Mutating a minibinder against a DUF433 protein

The surface that the binder covered was built from several helices and a loop rich in basic residues, and it mixed charged groups with exposed aromatic and aliphatic side chains. It belonged to a DUF433 domain-containing protein from Chloroflexota, possibly represented here by a single domain. All structures and effects on binding were computed, and none was tested by experiment.

Target sequence: MELILEKHIERTPEVRSGKPRIAGRRITVSDIIIWHFRMGLSLEEIAVKYDLSLSAVYAAVSYYFDHKDEIDAEIDAGQLFYEEQKQRSPSLLKEARIFVNGY

Starting binder sequence: MFEKLLKKFYKIIKSFLENKEGDEGDFLNIYDEFIDSLPDEVDDDEVDQFIDLFHFFFFEFIKNQ

Here is the predicted structure of the unmutated complex.
Amino acid sequence: MELILEKHIERTPEVRSGKPRIAGRRITVSDIIIWHFRMGLSLEEIAVKYDLSLSAVYAAVSYYFDHKDEIDAEIDAGQLFYEEQKQRSPSLLKEARIFVNGY
Amino acid sequence: MFEKLLKKFYKIIKSFLENKEGDEGDFLNIYDEFIDSLPDEVDDDEVDQFIDLFHFFFFEFIKNQ
């Protein structure tokens, strides 16, 4: 059986650690998911900003729902890495807080 | 290399906080500036890690406003 769909998503070991991404771009599926679902940016805003077709952006969302466990694990790993850096010295958030609060 | 990238990240965050350009559209412009500032010799795994730091720091900042 042949699947008939334009190829919008690719992965390459040397690009973004092999994460699924928009074909020809460094923008990953997980980037799109974070920007849209967690940060509230519309898919149209993302498409306009990065000169992406709506087909490519919607393909990223479609890929996410078809591979949800994989992409969620990627996002969770990134969150965990961020939490670890917050606890370590130097901490990015700790230094930003020192600047803002005089801390 | 990692420490130098952290210093660049701190500088960008500091500028953002001082200017109070605090909506979602501003995030992508700041993100682009960060990506454009990365040295060519940065390892892809390190770039990926810094993107995670940027995303989750900014998400936490927005959530707490």

The binder had 65 residues in three helices. Helix 1 lay near target L92 and F99, and helix 2 against target W35, K49 and Y50. Helix 3 ran from the loop bearing target R16 and K19 to target F81 and Y82. Each trial mutated the template, meaning the best binder so far, initially the starting design.

Carrying F27Y and D48L, the modelled complex in trial 1 appeared far less stable than the template. In helix 2, F27 had rested against target W35 and M39, while D48 in helix 3 had formed salt bridges with target R16 and K19. The variant could not be placed reliably. Leucine cannot pair with basic residues, and tyrosine brought a hydroxyl to a nonpolar contact, so either could have been responsible.

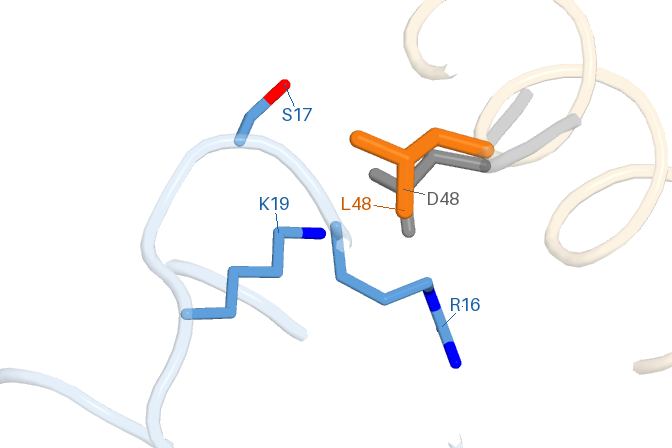
D48L beside target R16, S17 and K19, with the old side chain gray, the new one orange and target residues blue. These views use one predicted model apiece and draw its polar contacts as dashes; only those that persist from model to model count as bonds in the text.

In trial 2, variant Y31H with L53F was predicted to lower affinity. Y31 in helix 2 had leaned on target W35, and L53 in helix 3 on target F81, Y82 and Q85. No dependable bound structure emerged. Phenylalanine may have been too bulky, or histidine a poorer partner for the tryptophan.

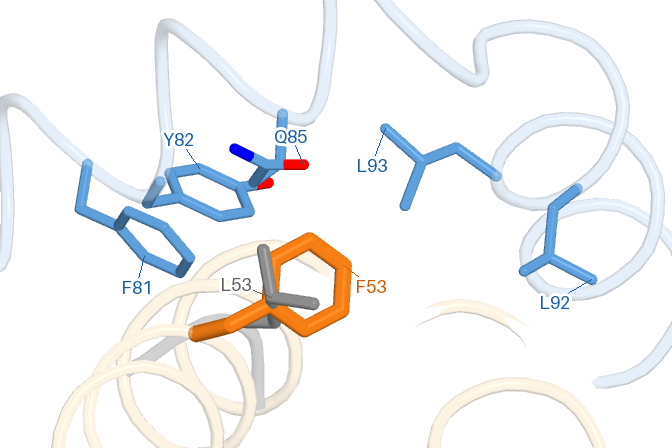
L53F with target F81, Y82, Q85, L92 and L93.

Predicted binding after D45W and L53I, in trial 3, was about unchanged, and the template was retained. D45 in helix 3 had hydrogen-bonded to target S17, which tryptophan only grazed. I53 kept contact with target F81 and Q85 but not Y82. This suggested that the bond from D45 was dispensable and that another aliphatic residue of leucine's size could serve at 53.

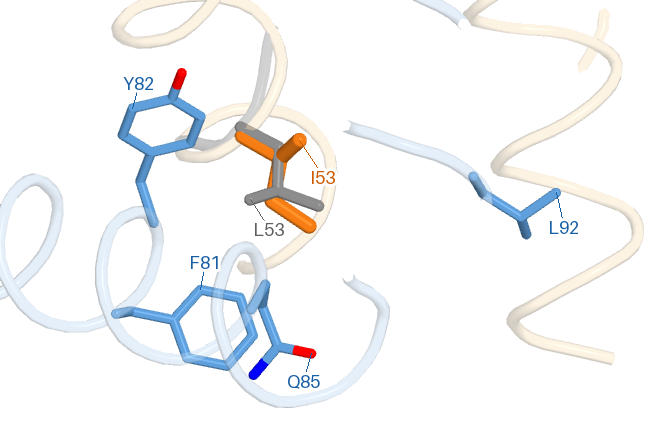
L53I with target F81, Y82, Q85 and L92.

What I51H did to predicted binding in trial 4 was weaken it greatly. I51 in helix 3 had lain against target R16. With histidine there, the binder's position became uncertain, leaving no new contacts from which to explain the loss.

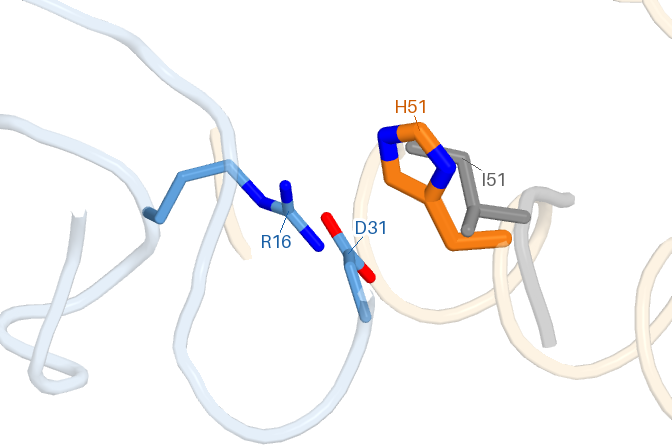
I51H near target R16 and D31.

Carrying L53N, the modelled complex in trial 5 appeared less stable than the template. Leucine's contacts with target F81, Y82 and Q85 gave way to an unresolved binding arrangement. Asparagine is close to leucine in size but polar, so this aromatic patch probably favored a nonpolar partner.

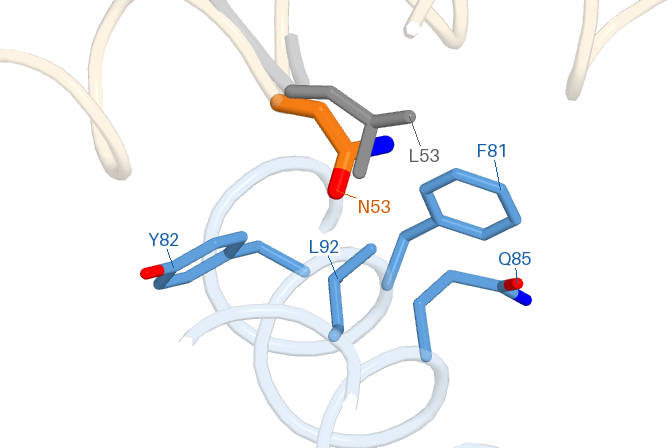
L53N with target F81, Y82, Q85 and L92.

In trial 6, variant Q49Y was predicted to lower affinity sharply. Binder Q49, in helix 3, had rested on target F81. Tyrosine might in principle have stacked on that ring, but no trustworthy complex resulted. Perhaps there was too little room for a rigid aromatic side chain.

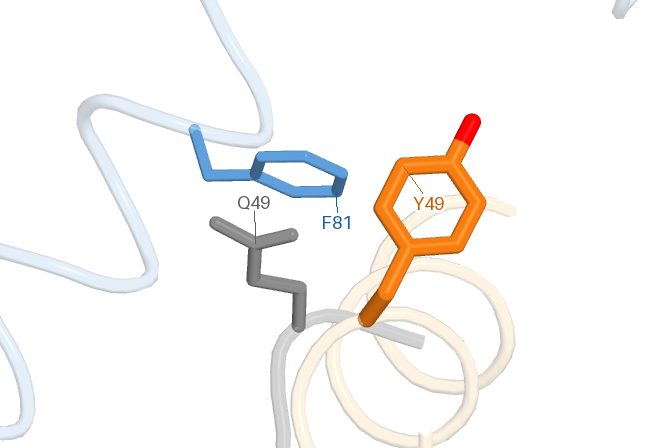
Q49Y beside target F81.

Predicted binding after F56N and F59L, in trial 7, was improved, and this variant became the template. Both positions lay in helix 3. F56 had covered target I75, G78, Q79 and Y82. Asparagine gave up I75 but hydrogen-bonded to the G78 backbone, which glycine's lack of a side chain leaves accessible. L59 kept phenylalanine's contact with target R38 and added M39. Elsewhere, binder D52 gained a salt bridge with target K19. The smaller residues may have let the helix seat better, although neither could be credited alone.

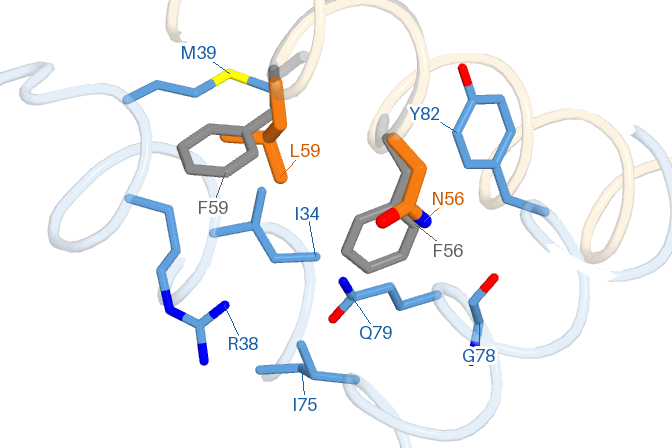
F56N and F59L with target I34, R38, M39, I75, G78, Q79 and Y82.

What L28T and Y31F did to predicted binding in trial 8 was weaken it. L28 in helix 2 had nestled among target W35, L41, I46, K49 and Y50. The shorter threonine hydrogen-bonded to K49 and still touched Y50, but left the others. F31 lost tyrosine's contact with target W35, and binder D32 lost its hydrogen bond to target Y50. The new polar bond apparently did not repay these losses.

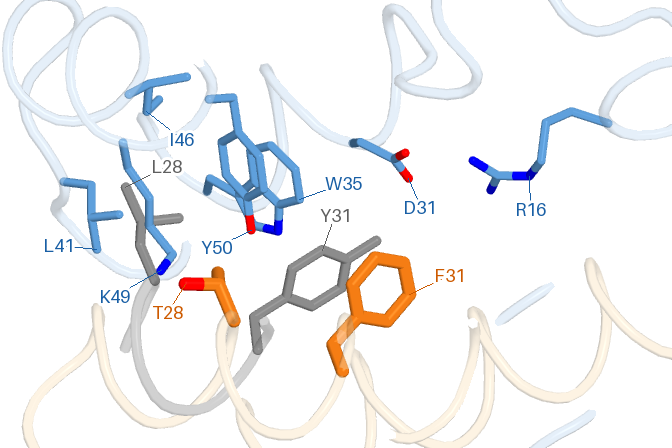
L28T and Y31F with target R16, D31, W35, L41, I46, K49 and Y50.

Carrying I51H, the modelled complex in trial 9 appeared more stable than the template, and the mutation was kept. Histidine lay against target R16 as isoleucine had, while contacts such as binder F27 with target W35 disappeared, so the contacts did not explain the gain. The same mutation had fared very badly in trial 4, before F56N and F59L were present. Its effect thus seemed to depend on the rest of helix 3.

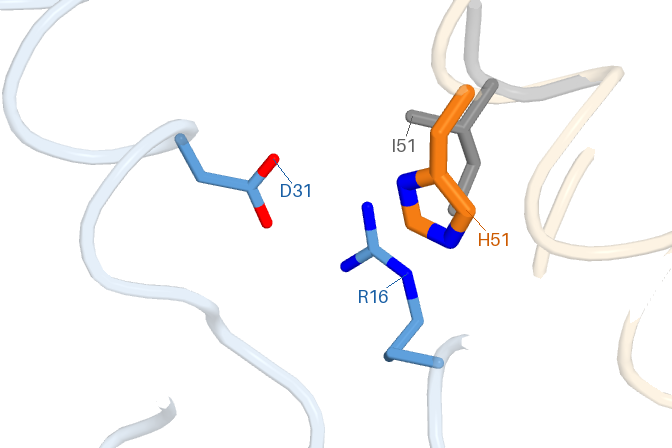
I51H on the template containing N56 and L59, near target R16 and D31.

In trial 10, variant Y10V with N56V was predicted to lower affinity greatly. Y10 in helix 1 had spread over target L92, L93 and A96, and N56 had bonded to the backbone of target G78. The model could not settle on a bound position. Valine has neither tyrosine's reach nor asparagine's amide, and it is a poor helix former, so both mutations were plausible causes.

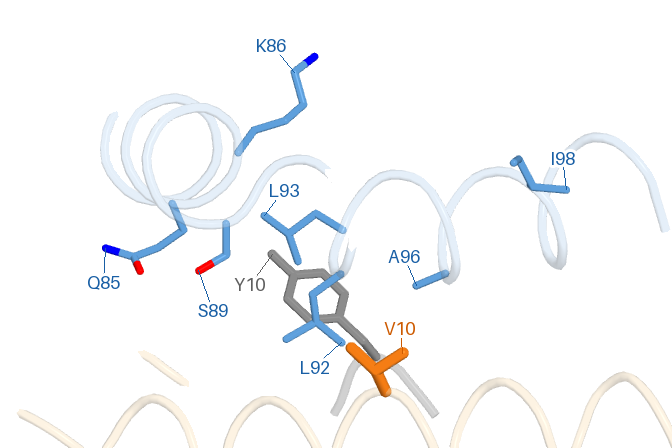
Y10V with target Q85, K86, S89, L92, L93, A96 and I98.

Predicted binding after Y10K and H51F, in trial 11, was much reduced. Lysine held on to target L92 but lost L93 and A96, whereas F51 still lay against target R16. Poorer coverage of the hydrophobic patch would fit both replacements of Y10, though losing histidine's polar ring could also have mattered.

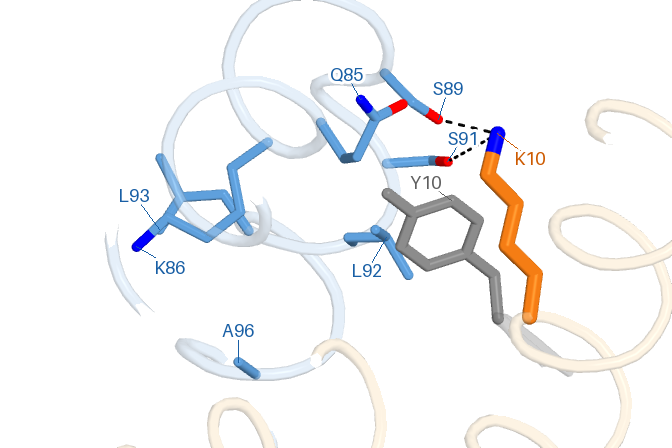
Y10K with target Q85, K86, S89, S91, L92, L93 and A96.

What D52E and E60D did to predicted binding in trial 12 was weaken it. Both helix 3 residues kept their partners: E52 paired with target K19, and D60 with target K86 and Y82. The shorter D60 even escaped the nearby negative charge of target E83. However, binder D48 lost a hydrogen bond to target S17. The contacts explained little, but side-chain length seemed to matter even with charge conserved.

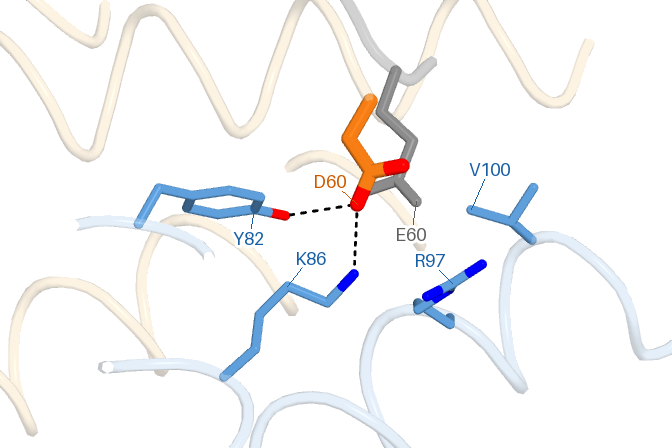
E60D with target Y82, K86, R97 and V100.

Carrying D45K and I62L, the modelled complex in trial 13 appeared more stable than the template and replaced it. Lysine surrendered the hydrogen bond from D45 to target S17, as tryptophan had earlier. Near the end of helix 3, I62 had only brushed target R38, whereas leucine settled against target M39. Binder K14 also gained contact with target E95, and binder E60 with target V100. Better nonpolar packing by L62 was a plausible benefit, but the pair was not separated.

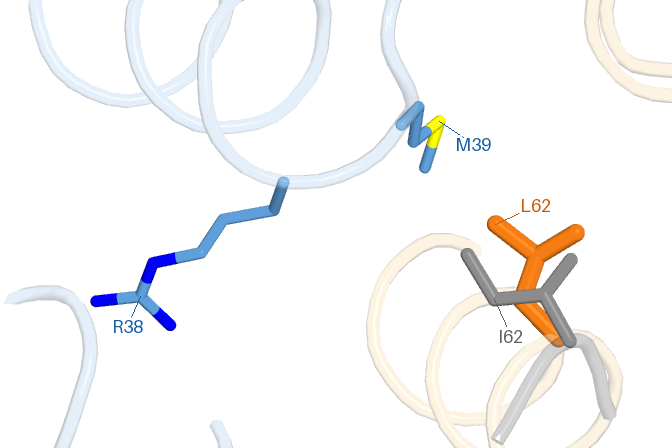
I62L beside target R38 and M39.

In trial 14, variant D32K was predicted to lower affinity sharply. D32 in helix 2 had lain against target Y50 and hydrogen-bonded to it, while lysine hardly reached the ring. Contacts from binder F27 to target M39 and from binder L59 to target I34 also vanished. The likely cause was losing a hydrogen-bond acceptor while placing a positive charge near target K49.

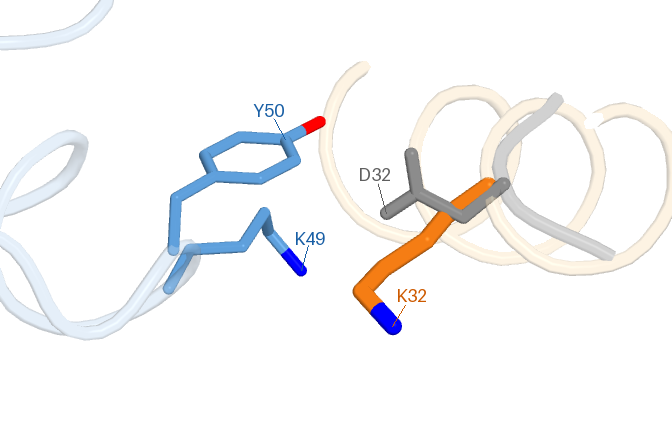
D32K beside target K49 and Y50.

Predicted binding after D48Q and H55A, in trial 15, was greatly reduced. D48 had formed salt bridges with target R16 and K19 and a hydrogen bond with S17. Neutral glutamine hydrogen-bonded to R16 but could form no salt bridge. H55 in helix 3 had touched target D31, I34 and M39 and hydrogen-bonded to W35, while alanine reached only I34. Both mutations stripped away interactions, so the cost could not be apportioned.

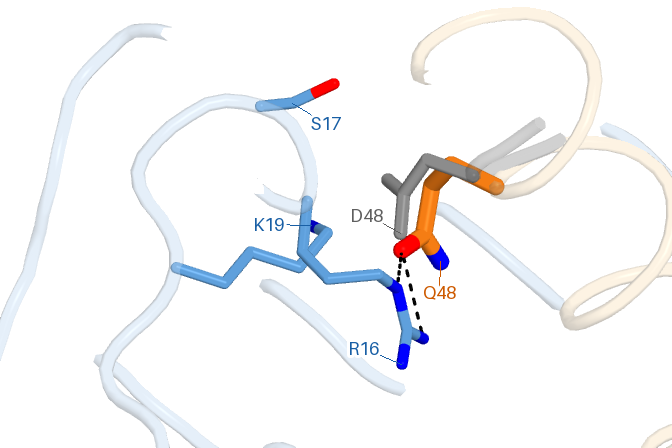
D48Q with target R16, S17 and K19.

What E24K and F57Q did to predicted binding in trial 16 was weaken it. K24 in helix 2 touched target M39 and L41 just as glutamate had. Q57 in helix 3 stayed against target Y82 and added a hydrogen bond to it. Elsewhere, contacts were lost with target I34, M39 and E95. Removing an aromatic ring may have loosened the packing, but the mutated sites offered no clear explanation.

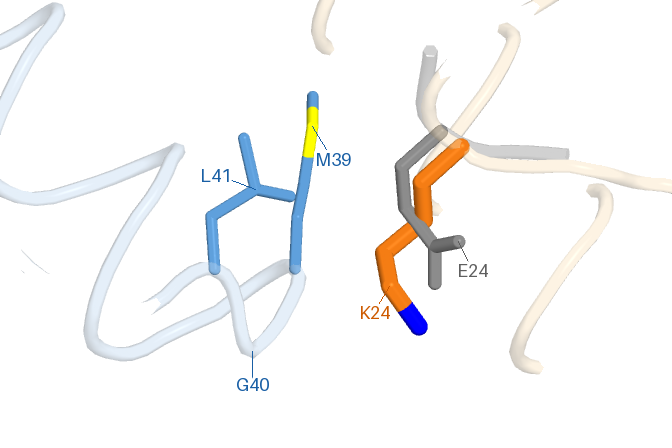
E24K with target M39, G40 and L41.

Carrying L6F, the modelled complex in trial 17 appeared far less stable than the template. L6 in helix 1 had only skimmed target Q85 and S89, whereas phenylalanine reached target L92. Meanwhile binder K14 lost its salt bridge with target E95, and binder F27 its contact with target M39. The larger ring may have gained its own contact by displacing helix 1.

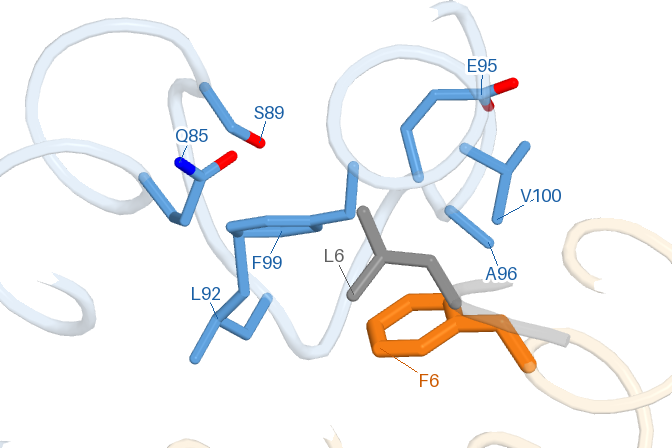
L6F with target Q85, S89, L92, E95, A96, F99 and V100.

The best design overall came from trial 13 and carried D45K, I51H, F56N, F59L and I62L, all in helix 3. It was predicted to bind far better than the starting design, and its interface was modelled with confidence. In that complex, H51 also hydrogen-bonded to target R16.

Final binder sequence: MFEKLLKKFYKIIKSFLENKEGDEGDFLNIYDEFIDSLPDEVDDKEVDQFHDLFHNFFLEFLKNQ

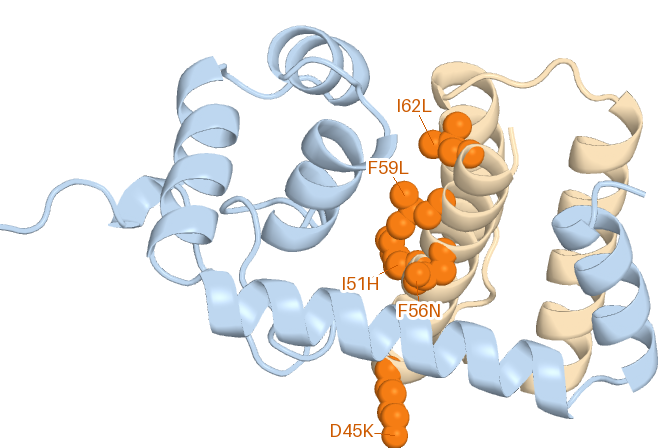
The whole final complex, with the target pale blue, the binder pale orange and side chains that differ from the start as orange spheres.

Overall, the predictions favored a binder that met the target's basic residues with acids: D44 against R26, D48 against R16 and K19, D52 against K19, and E60 against K86. They also favored hydrogen-bonding side chains, with binder D32 facing target Y50, H55 facing W35, and N56 facing the G78 backbone. Histidine suited binder position 51 only once N56 and L59 were present.

On the nonpolar patches, they favored a medium-sized aliphatic residue at binder 53 against target F81, leucine at 28 against W35, leucines at 59 and 62 against M39, and tyrosine at 10 against L92. Binder position 45 tolerated very different side chains. The clearest things to avoid, each tested alone, were lysine at 32, asparagine at 53, phenylalanine at 6 and tyrosine at 49. Neutralizing D48 or replacing Y10 also looked costly, although that evidence came only from paired mutations.